Mutating a helical minibinder against an outer membrane beta-barrel protein

The target is an outer membrane protein beta-barrel domain-containing protein from Cytophagales, and the sequence used here may be just one domain of it.

Target sequence: MKKLLLLGLFAMTVTFAQAQSEGDIRLQIGGDYGFDTEFFGLNFGGEYLITDKISAAPNFTIYFPEGGNASTLNIDARYYFTRDILQWYGLVGFTNNWWSAEFMGVKAKESRAGANIGVGGVLKFTDNLAFNPELKYQAQNDGQAVFRFGLVYFLP

The site lies mostly on the target's beta strands and is rich in aromatic residues and leucines, with a few glycines among them. The binder is a minibinder of 66 residues in three helices, the first two of which lie against this surface.

Starting binder sequence: SKEEVKKLTFQTMKDFLELVDAVQNGKSPKEIKRLVKKTLRTFLKMLFAGIGEDDEELIEEILKQV

All structures here, and all verdicts on whether binding rises, falls or holds, are computed rather than measured. Each variant is made from, and compared with, the best design so far, called the parent sequence. Target residues are always marked as such, and the rest belong to the binder.

F16, in the first helix, sits against target L123, F131, P133 and F149. Suppose someone swaps in F16L: would that be an upgrade for binding? No, the prediction is a large downgrade. The variant cannot be placed reliably on the target. Leucine is hydrophobic too, but it is smaller and has no ring, so it probably cannot span this patch as phenylalanine does.

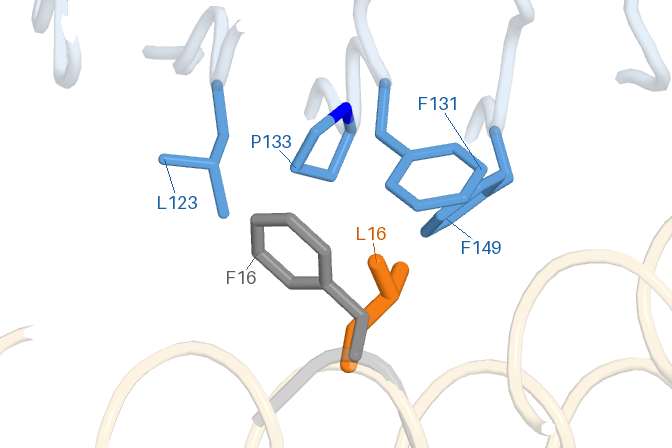
F16L beside target L123, F131, P133 and F149, with the old side chain in gray, the new one in orange and target residues in blue. In every panel, a dashed line is a polar contact in that particular model; only those that persist from model to model count as bonds in the text.

F10 touches target Y33 and F35, F16 occupies the patch around target F131, and L47 in the second helix rests on target G30. Do F10L, F16I and L47I together compromise binding relative to the parent sequence? Yes, predicted binding suffers badly. No trustworthy arrangement of the complex emerges. Losing two aromatic rings is a plausible cause, though the three effects cannot be separated.

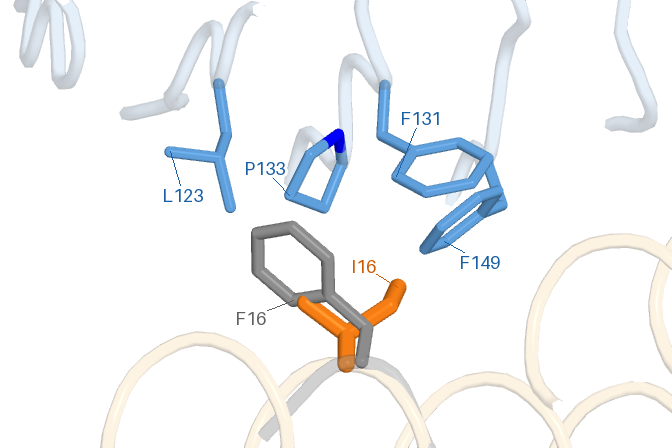
F16I with target L123, F131, P133 and F149.

E4, early in the first helix, has no lasting contact with the target. Is E4V harmful or helpful to the complex? Helpful, according to the prediction, and E4V joins the parent sequence. V4 makes no lasting contact either, so the interface does not explain the gain.

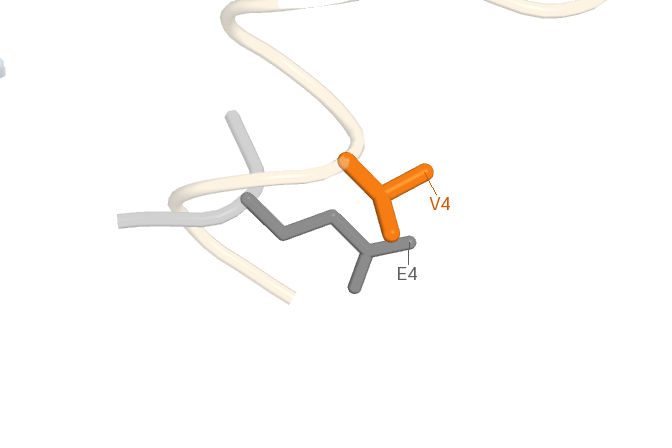
E4V, with no target residue near enough to be drawn.

K2 grazes target E38, V23 in the first helix leans on target F16 and I85, and the terminal V66 brushes target M12. True or false: K2Y, V23R and V66I would cost the binder some of its binding? True, the predicted loss is large. The binder's position becomes uncertain. Arginine may be a poor fit because it brings a charge to a nonpolar contact, but it is not tested alone.

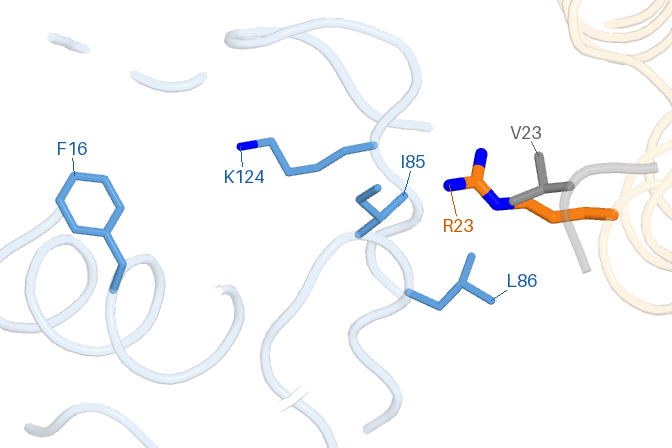
V23R with target F16, I85, L86 and K124.

K6 lies along target Y33, L47 covers target G30, and I62 in the third helix meets target L6 and L7. Would swapping in K6L, L47F and I62V be an upgrade? No, it is a steep downgrade in computed binding. There is no dependable model of the new contacts. All three replacements are nonpolar, which suggests that hydrophobicity alone is not enough on this surface.

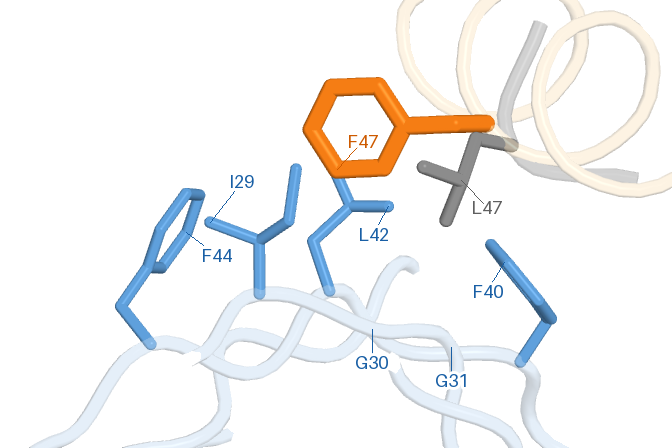
L47F with target I29, G30, G31, F40, L42 and F44.

M13, in the first helix, reaches target P133, F147 and F149, while K6 touches target Y33 and I62 touches target L6 and L7. Do K6V, M13T and I62F compromise binding? Yes, severely, in the prediction. The binder shifts, with V6 still on target Y33 and F62 now on target T13. The binder's own T13 keeps only target F147. A short, polar threonine probably lacks methionine's reach, although the other mutations may share the blame.

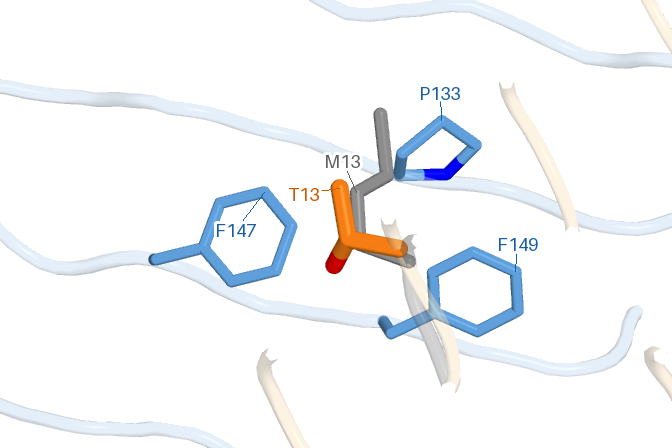
M13T with target P133, F147 and F149.

In the second helix, F43 lies over target G30, F149, G150 and L151, and I51 meets target F64. Farther along, I62 touches target L6 and L7. Is the combination of F43L, I51L and I62K harmful or helpful? It is predicted to be very harmful. The model finds no convincing placement. Glycines have no side chain and leave a hollow on a sheet, which a flat ring may cover better than leucine, but the new charge at position 62 could also matter.

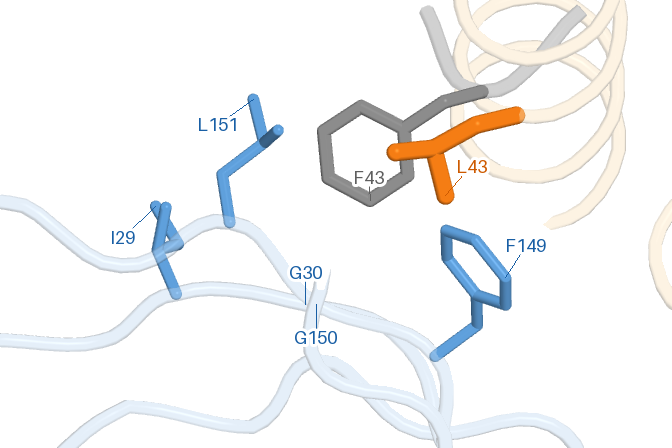
F43L with target I29, G30, F149, G150 and L151.

F10 contacts target Y33 and F35, M13 contacts target P133, F147 and F149, and L47 contacts target G30. True or false: F10R, M13A and L47A would weaken binding? True, computed binding falls sharply. How this variant sits is unresolved. Two alanines and a charged arginine remove much nonpolar surface across both helices, which is the likely trouble.

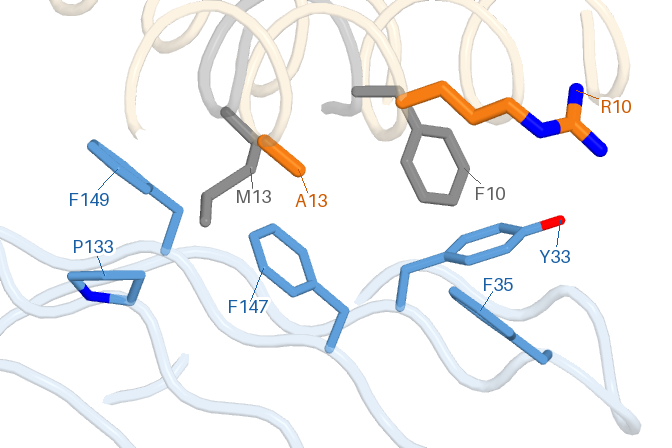
M13A and F10R with target Y33, F35, P133, F147 and F149.

V5 and M46 meet target F40 from the first and second helices, and T9 touches target F147. Suppose V5I, T9W and M46L go in together: is that an upgrade? No, it is a major predicted downgrade. The complex is too uncertain for its contacts to be read. Tryptophan may be too bulky for the space threonine fills, though this variant does not isolate it.

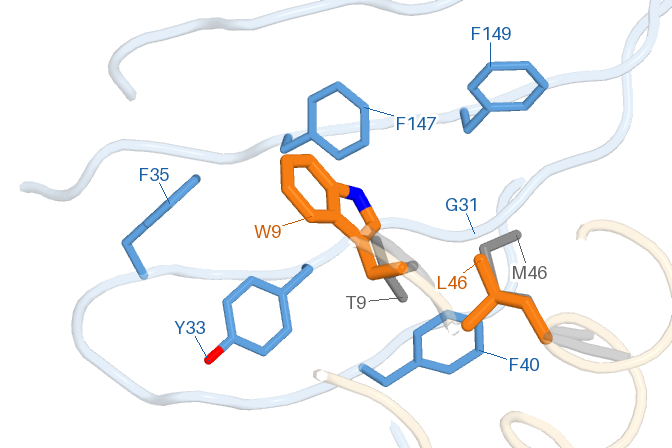
T9W and M46L with target G31, Y33, F35, F40, F147 and F149.

I62 rests against target L6 and L7, outside the main site. Does I62T alone compromise binding relative to the parent sequence? Yes, and by a wide predicted margin. T62 keeps no consistent contact with the target. The smaller, more polar side chain may give up useful packing on those leucines, or it may unsettle the binder's own third helix.

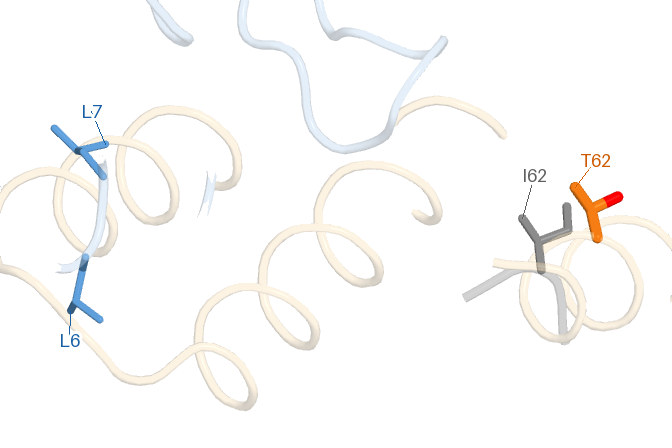
I62T with target L6 and L7.

K6 sits on target Y33, M46 on target F40 and L47 on target G30. Are K6R, M46F and L47H harmful or helpful to the complex? Harmful, as modelled. The binder moves, R6 stays on target Y33, and F46 spreads over target G31, Y33, F40, F147 and F149. H47 forms hydrogen bonds to the backbone of target G30 and G31. V5 and T9 also gain contacts, but F10 loses target Y33 and M13 loses target P133 and F149. Those losses, or the cost of burying a polar histidine, may outweigh the additions.

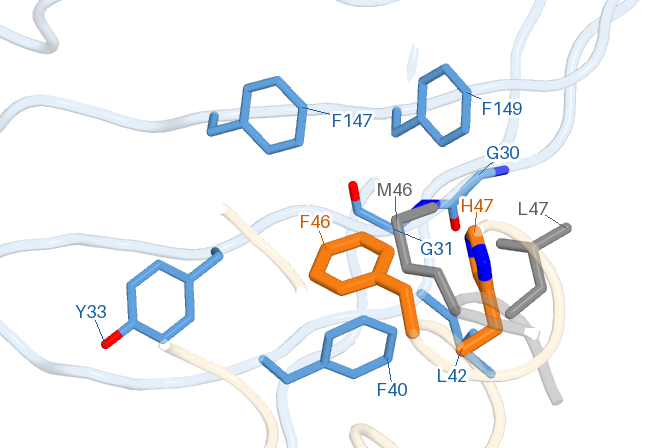
L47H and M46F with target G30, G31, Y33, F40, L42, F147 and F149.

F16 spans target L123, F131, P133 and F149, L47 touches target G30, and V66 only skims target M12. True or false: F16M, L47I and V66F would cost some binding? True, a great deal of predicted binding is lost. In a shifted complex, M16 misses target F131, I47 adds target L42, and F66 finds target F125 and L129. Contacts also rearrange along the first helix. The lost ring contact with target F131 is a reasonable suspect, given the result for F16L.

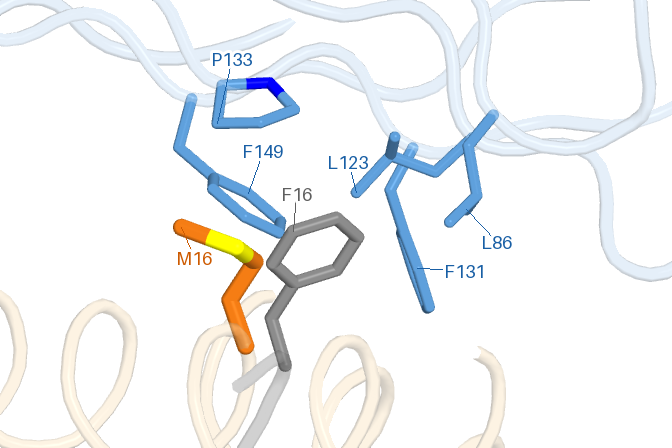
F16M with target L86, L123, F131, P133 and F149.

T12 touches target F149, V23 touches target F16 and I85, and G50 in the second helix just reaches target F40 and F64. Would T12Q, V23I and G50W be an upgrade? No, they are computed to be a large downgrade. Q12 keeps target F149, I23 moves to target L123, and W50 lies against target F40, L42 and F64. The binder shifts, and F10 and M13 lose some of their partners while other contacts form. The big tryptophan may push it out of place, but the contacts do not settle the cause.

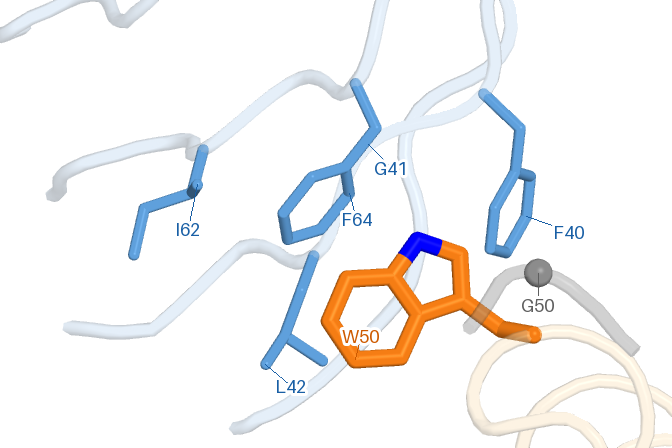
G50W with target F40, G41, L42, I62 and F64.

In the first helix, T9 touches target F147, F10 touches target Y33 and F35, and K14 has no regular target partner. Do T9V, F10Y and K14E compromise binding? No, they are a predicted improvement, and all three enter the parent sequence alongside E4V. V9 meets target Y33, F40 and F147, Y10 keeps target F35, and E14 stays off the target. As the binder shifts, K6 forms a salt bridge with target E38, and M13 leaves target P133 and F149.

Valine replaces threonine's hydroxyl with a methyl group, which plausibly suits these aromatic neighbors, though the credit belongs to the set. The same salt bridge and M13 losses appear in variants that fare badly, so neither seems decisive.

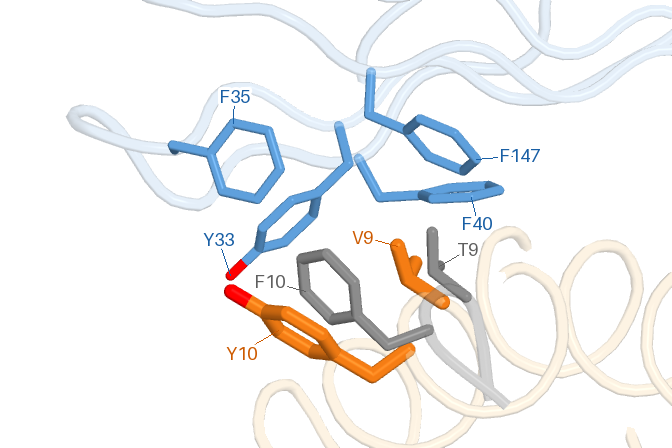
T9V and F10Y with target Y33, F35, F40 and F147.

In this updated parent sequence, F16 still contacts target L123, F131, P133 and F149. Is F16L harmful or helpful here? Strongly harmful, by the prediction. Once again the binder cannot be positioned with confidence. The same result in two backgrounds supports the idea that this patch needs the ring's size and shape.

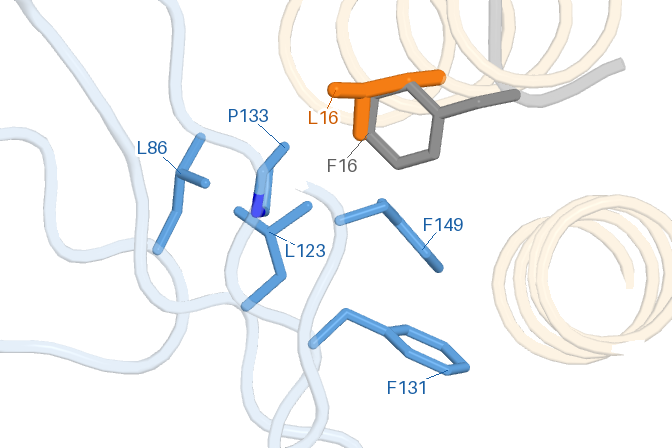
F16L with target L86, L123, F131, P133 and F149.

Late in the first helix, L19 lies on target L123 and F131 and V20 on target L86, while the terminal V66 grazes target F125. True or false: L19M, V20L and V66A would cost some binding? True, modelled binding drops a long way. M19 retains only target F131, L20 trades target L86 for glancing contact with target W88 and L123, and A66 has no stable partner. Looser packing at this end of the site is the likely reason.

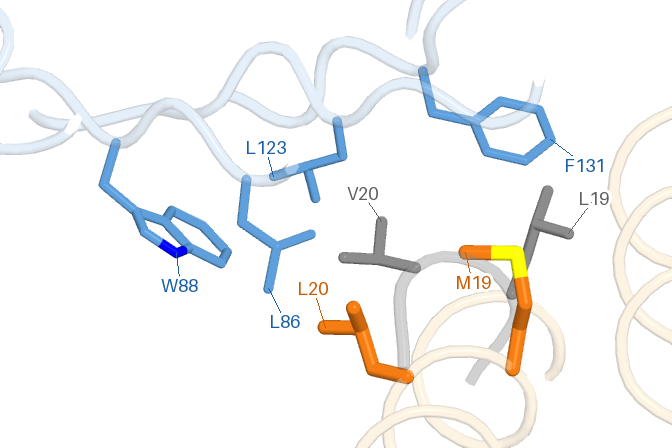
L19M and V20L with target L86, W88, L123 and F131.

M13 now touches target F35 and F147. Suppose someone swaps in M13I: would that be an upgrade? No, it is a predicted downgrade. I13 holds target F147 but loses target F35. Isoleucine branches next to the backbone and probably cannot reach as far as the flexible methionine.

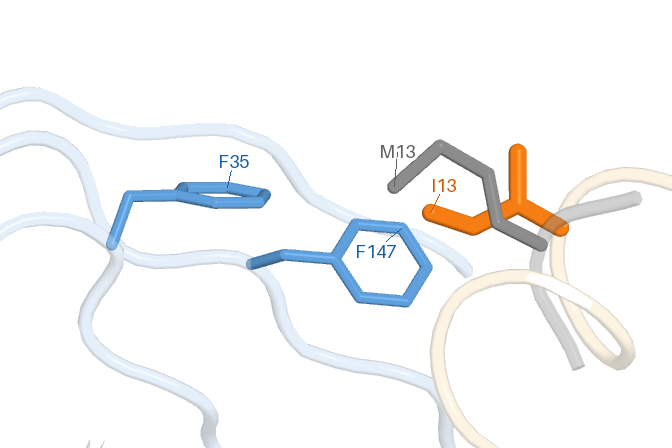
M13I with target F35 and F147.

M46 rests on target F40. Does M46L compromise binding relative to the parent sequence? Yes, binding is expected to weaken. L46 still touches target F40 and V5 gains target Y33, but V9 loses target F40, Y10 loses target F35, and L40 loses target L151. Leucine's forked shape may fit this spot less well, although its own contact gives no explanation.

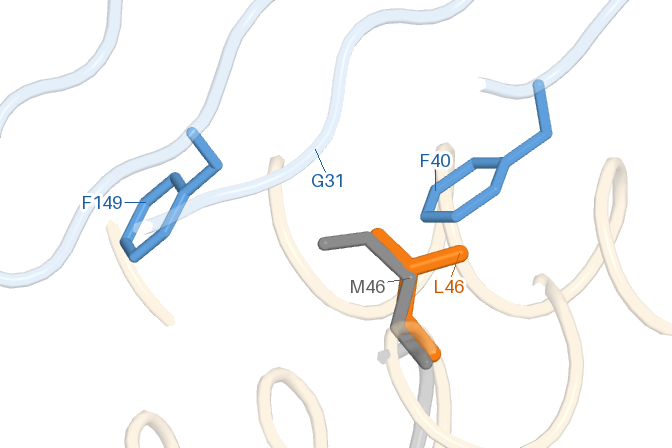
M46L with target G31, F40 and F149.

T12 touches target F149, M46 touches target F40, and L63 in the third helix has no persistent target contact. Are T12V, M46F and L63V harmful or helpful to the complex? Helpful, in the prediction, and all three are kept. V12 contacts target F147 and F149, F46 covers target G31 and F40, and V63 remains off the interface. V5 gains target Y33, and L47 gains target F40.

The contacts lost with M46L are lost here too, so those losses alone are unlikely to explain that variant's decline. A nonpolar valine against two rings and a flat ring over a glycine both make chemical sense. Neither is isolated, however, and M46F also belongs to the poorer variant with K6R and L47H.

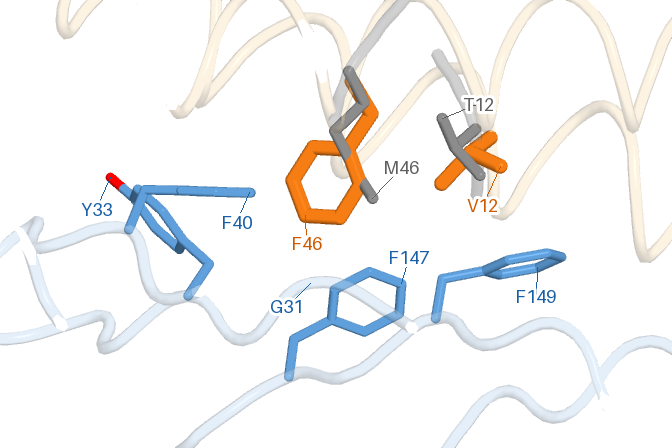
M46F and T12V with target G31, Y33, F40, F147 and F149.

This last variant is the best design overall. It carries E4V, T9V, F10Y, T12V, K14E, M46F and L63V, its interface is modelled with confidence, and it is predicted to bind far better than the starting design.

Final binder sequence: SKEVVKKLVYQVMEDFLELVDAVQNGKSPKEIKRLVKKTLRTFLKFLFAGIGEDDEELIEEIVKQV

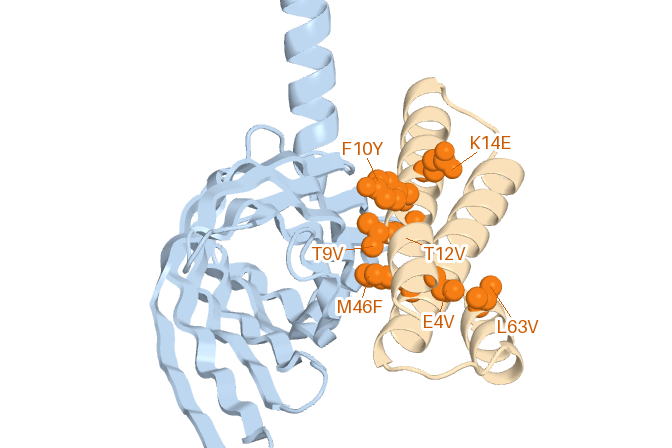
The whole final complex, with the target in pale blue, the binder in pale orange and the side chains that differ from the start as orange spheres.

What, then, does this target want from a binder? The predictions favor a closely fitted nonpolar face across two helices. The clearest preference is for phenylalanine at position 16, against target L123, F131, P133 and F149. Phenylalanines at 43 and 46 cover the glycine-rich area of target G30, G31 and G150, though their support comes from combined mutations. Valines at 9 and 12, also introduced in combinations, appear to suit the rings around target F147, and position 13 favors a long, flexible methionine. Around this core, V5, L19, V20, V36, T39, L40, L47 and I51 supply further packing, and K6 pairs with target E38. Position 62 favors isoleucine over threonine even though it is outside the final interface.

The predictions disfavor leucine at 16 or 46 and isoleucine at 13, conservative as those mutations look. Less certainly, they argue against tryptophan at 9 or 50, and against replacing nonpolar contacts with charged, polar or very small side chains. Extra contacts do not by themselves improve predicted binding, so the safer guide is to match each side chain's size and shape to the patch it faces.